The starting design is a 67-residue helical minibinder set against the SIS domain of glutamine--fructose-6-phosphate aminotransferase [isomerizing] from Symbiobacterium thermophilum. All structures and binding effects here are computed, not measured.

Target sequence: SAAEVRALRKVAMVACGTAAHAGLVGRYLIERLAGIPVEWDLASEYRYREPLVDEHTLFVAVSQSGETADTLAALREARSRGARVLAVTNVVGSTVAREADWVLYTWAGPEIAVASTKAYSTQVVALTLLAIWLGQQNGR

Starting design: DRMTYRDWLAANGEHDVPESDIRAVDAGVDEFYTGRDPLRAANELLADVARMENRVILLVIAYLVSQ

Predicted structure:
């Protein structure tokens, strides 16, 4: 809700593989467009870095398959600490999508291996839309 | 003060974007900014964008960032 967005103190974002590059772009956009600090991390390292996550954190998982074990572990850790979870994923019905509070689907499709370049581009679109929405809620 | 995607493309000298793609982006962006359910609007726009050529998707990103 808008009230929850205005209470956010940071975004924690994890990604792996090619999604990591989209996450770096998303960090820039969220910080620039919404003015909310973003803690970016590789999913494999997130739990081991003692994440500073609470109920005022939006946890964003960027996962092409939605089934990456490290991403799921990070998501579950963040949720256990009270964070609300948004997933950006290519796969409808994936584990990440089912466990998230909100989902943005990139729609590259589970059957399209050739679409990997579009998966990146659509992830960037999704993160841009998120950044814009967060900024609107903060009066930007 | 938002410029439409159609007008933005013209202002930046970008041509060869299919009319159906332009309509989809403008309708989706309008719903995203003005609608009651921005999550749904975002997912509908993403579904439309996923069907577009990668070149067009990159133009959509540039447009959104410029706003």
């Amino acid at each position: 809700s808008a009230a929850e967005v205005r209470a956010l103190r940071k975004v924690a974002m994890v990604a792996c593989g090619t999604a990591a590059h989209a996450g770096l772009v998303g960090r820039y956009l969220i910080e620039r467009l919404a003015g909310i600090p973003v803690e970016w991390d590789l999913a494999s390292e997130y739990r081991y870095r003692e994440p500073l996550v609470d109920e005022h954190t939006l946890f964003v998982a960027v996962s092409q398959s939605g089934e990456t074990a490290d991403t799921l572990a990070a998501l579950r850790e963040a949720r256990s600490r009270g964070a609300r979870v948004l997933a950006v994923t290519n796969v409808v019905g994936s584990t990440v999508a089912r466990e998230a509070d909100w989902v943005l689907y990139t729609w590259a499709g589970p059957e399209i291996a050739v679409a990997s370049t579009k998966a990146y581009s659509t992830q960037v679109v999704a993160l841009t839309l998120l950044a814009i929405w967060l900024g609107q809620q903060n009066g930007r | 003060d938002r410029m439409t995607y159609r007008d933005w493309l013209a202002a930046n000298g970008e041509h060869d974007v299919p009319e159906s793609d332009i309509r989809a982006v403008d309708a989706g962006v309008d719903e995203f900014y003005t609608g009651r359910d921005p999550l749904r609007a975002a997912n509908e726009l993403l579904a439309d964008v996923a069907r577009m050529e990668n070149r067009v998707i990159l133009l959509v990103i540039a447009y959104l960032v410029s706003q």

The binder's third helix lies across a target strand and a target helix. Its N43 hydrogen-bonds to the strand's backbone at V103 and Y105, while its L39, L45 and L46 meet mostly hydrophobic side chains. From the second helix, F32 and Y33 cover the area around target I132. The fourth helix runs along the target helix, with binder N54 hydrogen-bonding to target S121.

The first variant carries V49Q, in the third helix, and its predicted hold on the target is looser than the starting design's. Valine only grazes target V125, whereas glutamine presses against it. That may be a poor place for a polar amide, and elsewhere binder A47 loses target W107 and binder I61 loses target S121.

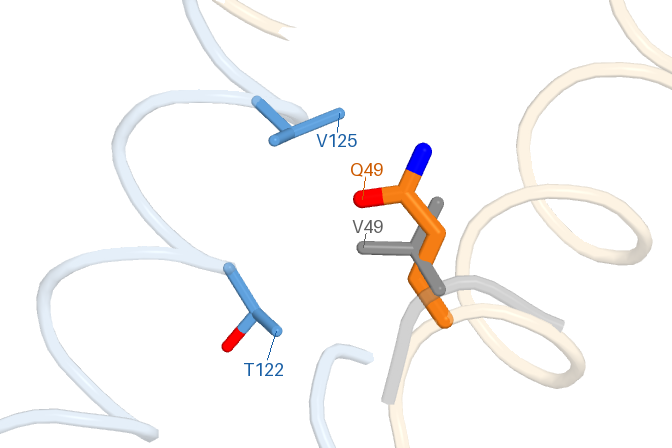
V49Q beside target T122 and V125, with the old side chain in gray, the new one in orange and target residues in blue. The close-ups each come from a single predicted structure, whose polar contacts are dashed; only those that persist from model to model count as bonds in the text.

Next come N12R, D21E and N54L together, a combination that probably hurts predicted binding. Positions 12 and 21 have no lasting contact with the target before or after. At 54, leucine rests against target T117 but cannot keep the hydrogen bond to S121. That is a plausible cost, though this variant cannot separate the three swaps.

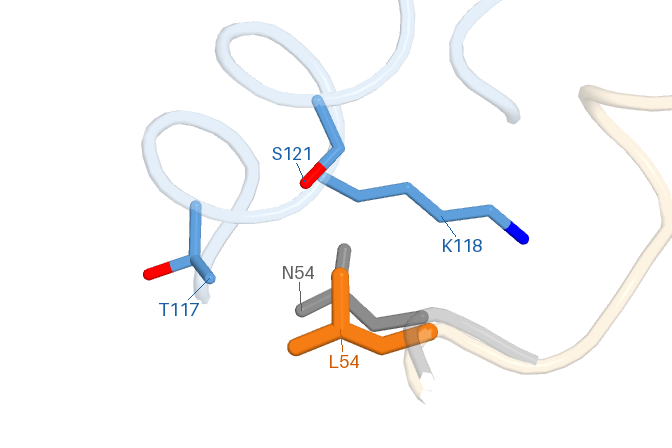
N54L with target T117, K118 and S121.

Y33F, in the second helix, is predicted to reduce affinity. Phenylalanine is tyrosine without the hydroxyl, and either ring lies against target I132 and Q136. Binder A47 slips off target W107, but the local contacts do not explain the loss.

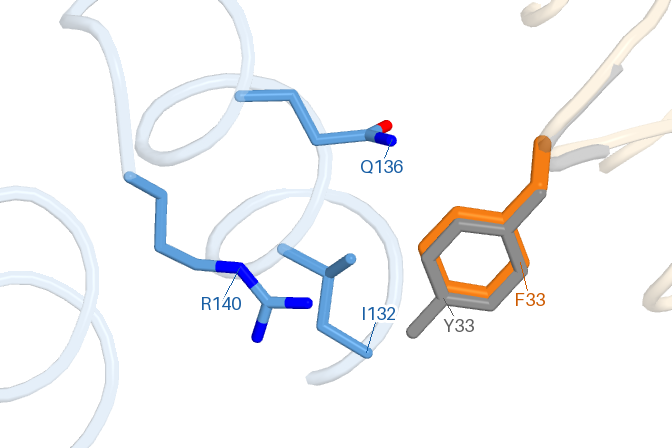
Y33F with target I132, Q136 and R140.

The A50G variant is expected to keep about the same affinity. Removing this third-helix methyl group gives up contact with target W107, while the backbone hydrogen bond to target K118 survives and binder N54 picks up target T117. The methyl seems dispensable, but the starting design remains the current lead.

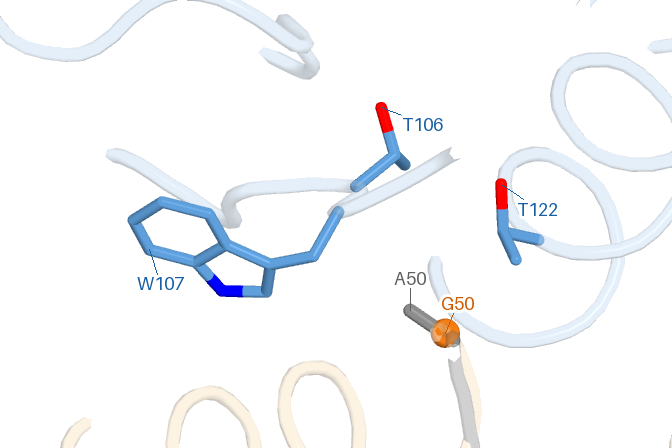
A50G with target T106, W107 and T122.

With V29A, R36P and R51K, the modelled hold is neither firmer nor looser than the current lead's. Position 29 in the second helix and position 36 in the following loop make no steady target contact, and either residue at 51 only brushes target K118. Binder L46 gains target L129, but the set is not kept.

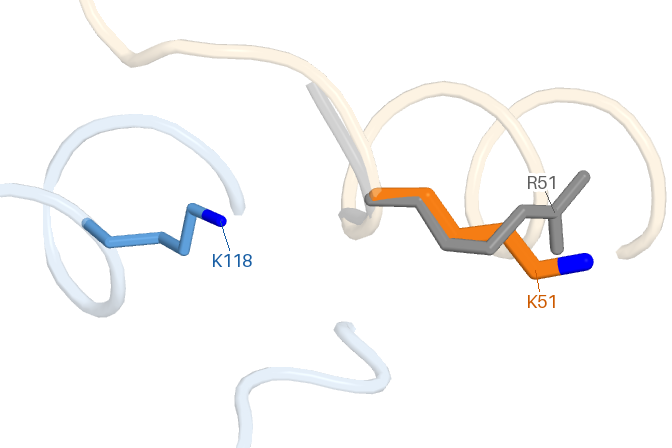
R51K, one of three swaps in this variant, beside target K118.

R51K alone seems to help predicted binding, and this variant becomes the current lead. Lysine keeps the positive charge at the end of the third helix and, like arginine, hardly reaches target K118. Binder A42 gains target L129 while binder L46 loses target Y105, a trade that does not clearly explain the improvement. The other two swaps in the previous variant apparently offset the benefit.

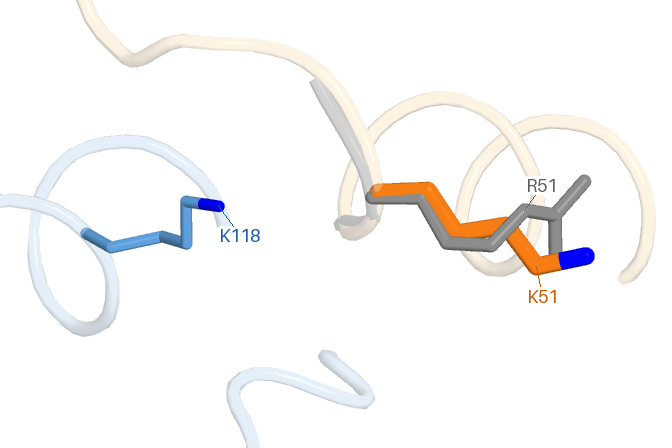
R51K as a single swap, beside target K118.

The combination of D26E, L39I and N54L is computed to enhance affinity, and all three swaps carry forward. Position 26 has no stable contact either way. Near the start of the third helix, leucine 39 touches target W102 and L104, while isoleucine touches L104 and W133. Position 54 again trades its bond to target S121 for contact with T117, and binder L46 gains target L129. This comparison alone cannot assign the credit.

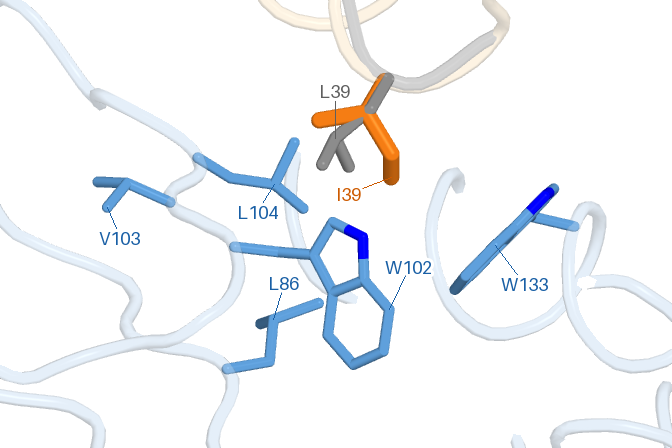
L39I with target L86, W102, V103, L104 and W133.

The L45R variant is expected to lose a great deal of affinity. Leucine in the third helix sits against target L129, and with arginine the binder can no longer be placed reliably. A long, charged side chain is probably hard to accommodate on this hydrophobic patch.

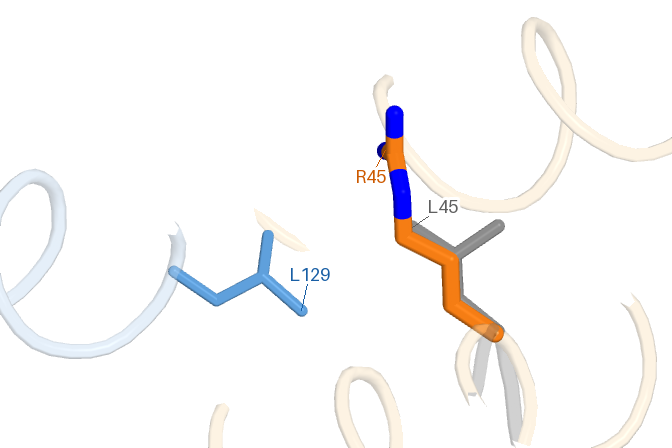
L45R beside target L129.

I39L restores the original leucine, and the predicted hold is looser than the current lead's. The side chain keeps target W133 but exchanges L104 for W102. Binder N43 gains a backbone hydrogen bond to target W107, while binder L46 and L64 lose target L129 and I132, respectively. The two side chains are the same size, so isoleucine's advantage probably lies in its shape, which branches closer to the backbone.

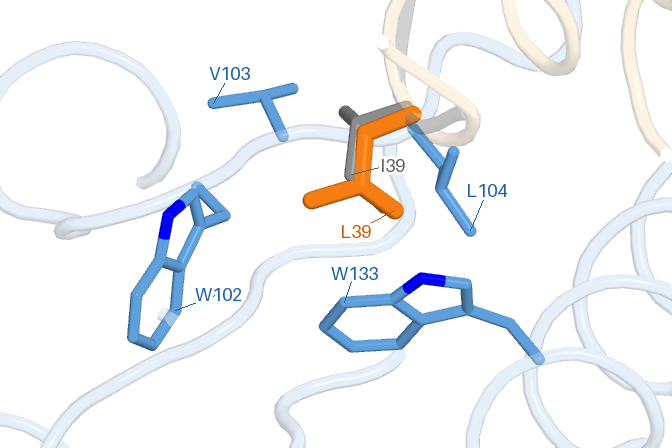
I39L with target W102, V103, L104 and W133.

Making A24T, Y33F and I61N together seems to hurt predicted binding badly. Position 24 makes no steady contact, and the ring at 33 keeps its partners. In the fourth helix, isoleucine 61 lies against target V124 and V125; asparagine keeps V125 and hydrogen-bonds to T128. Backbone hydrogen bonds also form from the binder's tail to target R32 and R140, but binder A47 loses target W107, and binder L64 loses target T128 and I132. The new bonds may not repay the lost packing, though Y33F is unfavorable by itself and I61N cannot be singled out.

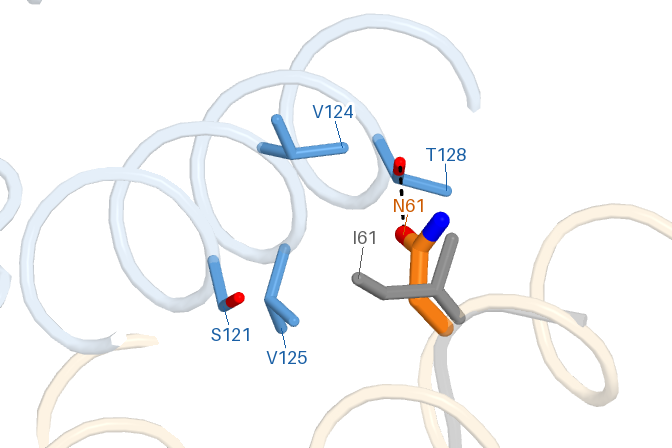
I61N with target S121, V124, V125 and T128.

L54N is modelled as affinity-enhancing and gives the new current lead. The restored asparagine keeps the contact with target T117 and recovers the hydrogen bond to S121. Binder N43 also gains a backbone bond to target W107, while binder L46 loses target L129. A small amide seems to suit this polar spot, which suggests that N54L was a burden in the earlier three-swap gain.

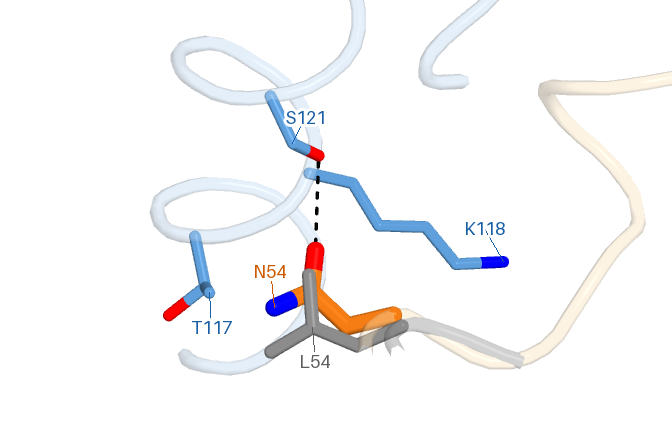
L54N with target T117, K118 and S121.

Tried again with N54 in place, I39L is expected to lose affinity, this time by a large margin. Leucine keeps target L104 but touches W102 instead of W133. Binder I61 gains target S121, and binder A42 loses target L129. In both backgrounds leucine reaches target W102 and some packing on L129 disappears, hinting that position 39 affects how the whole helix sits.

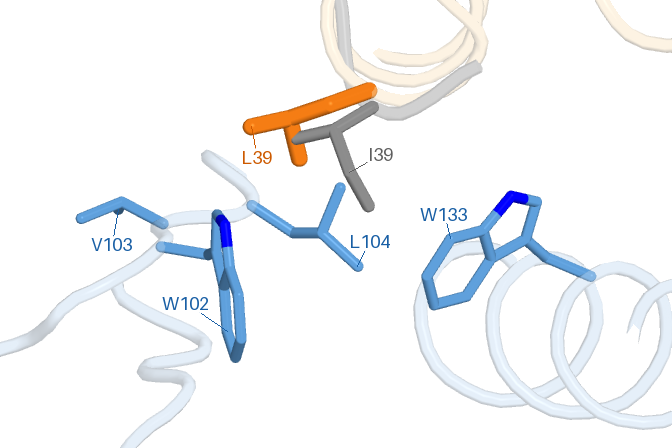
I39L in the N54 background, with target W102, V103, L104 and W133.

Judged against the current lead, the I39W variant's predicted hold is far looser. Tryptophan keeps target L104 and W133 and adds L86, W102 and L130. However, binder A42 loses target L129, and binder N43 loses its backbone bond to target W107. The bulky ring may win its extra contacts by displacing its neighbors.

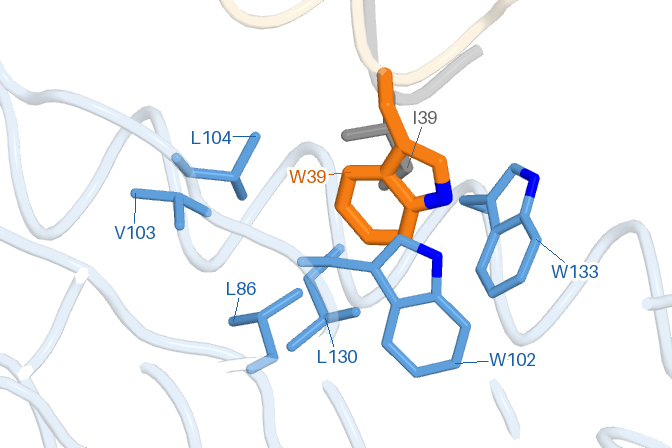
I39W with target L86, W102, V103, L104, L130 and W133.

The I61H swap seems to do little to predicted binding and is not kept. Histidine holds on to target V124 but lets go of V125. Binder L46 gains target Y105 and L129, and binder I57 gains target T122, while binder N43 and A47 lose their links to target W107. These shifts may roughly cancel, so position 61 need not be strictly hydrophobic.

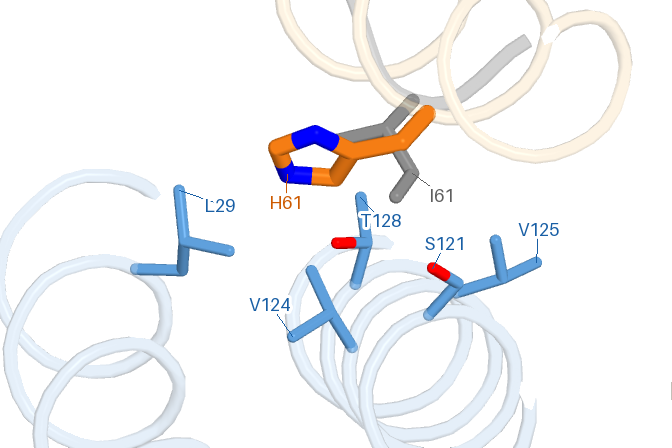
I61H with target L29, S121, V124, V125 and T128.

N43F is predicted to reduce affinity sharply. Asparagine hydrogen-bonds to the target backbone at V103 and Y105, rests on L104 and makes a backbone bond to W107. With phenylalanine, no trustworthy bound arrangement emerges. The likely reason is that an amide can both donate and accept hydrogen bonds along a strand edge, and a large nonpolar ring cannot take over that job.

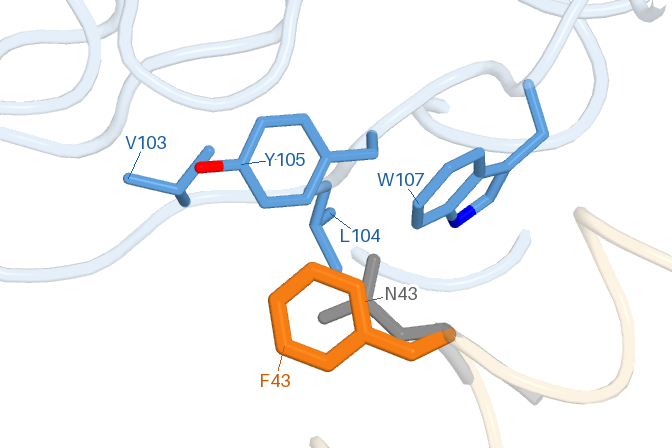
N43F with target V103, L104, Y105 and W107.

The best design overall is the one produced by L54N. It differs from the start by D26E, L39I and R51K, and is predicted to bind far better, with a confidently modelled interface.

Final design: DRMTYRDWLAANGEHDVPESDIRAVEAGVDEFYTGRDPIRAANELLADVAKMENRVILLVIAYLVSQ

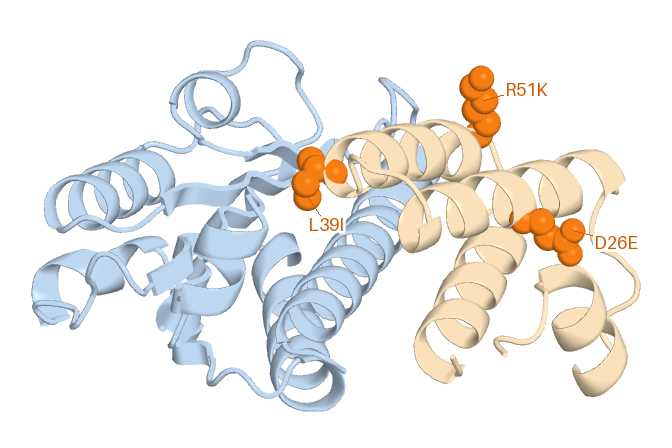
The final complex, with the target in pale blue, the binder in pale orange and the side chains changed by D26E, L39I and R51K as orange spheres.

Against this target, the predictions favor a hydrophobic face with two well-placed asparagines: binder N43 along the target strand at V103 and Y105, and binder N54 beside target T117 and S121. They favor leucine at binder position 45 against target L129, tyrosine over phenylalanine at 33, and isoleucine at 39 bridging target L104 and W133. Binder F32, L46, I57 and L64 supply further packing, though no swap tests them. Lysine is preferred to arginine at 51 for unclear reasons, glycine at 50 and histidine at 61 are tolerated, and D26E is never tested alone.

The predictions argue against arginine at 45, glutamine at 49, leucine or tryptophan at 39, and nonpolar replacements for either asparagine. Extra contacts at one position are a poor guide here, so judge each swap by what happens across the whole interface.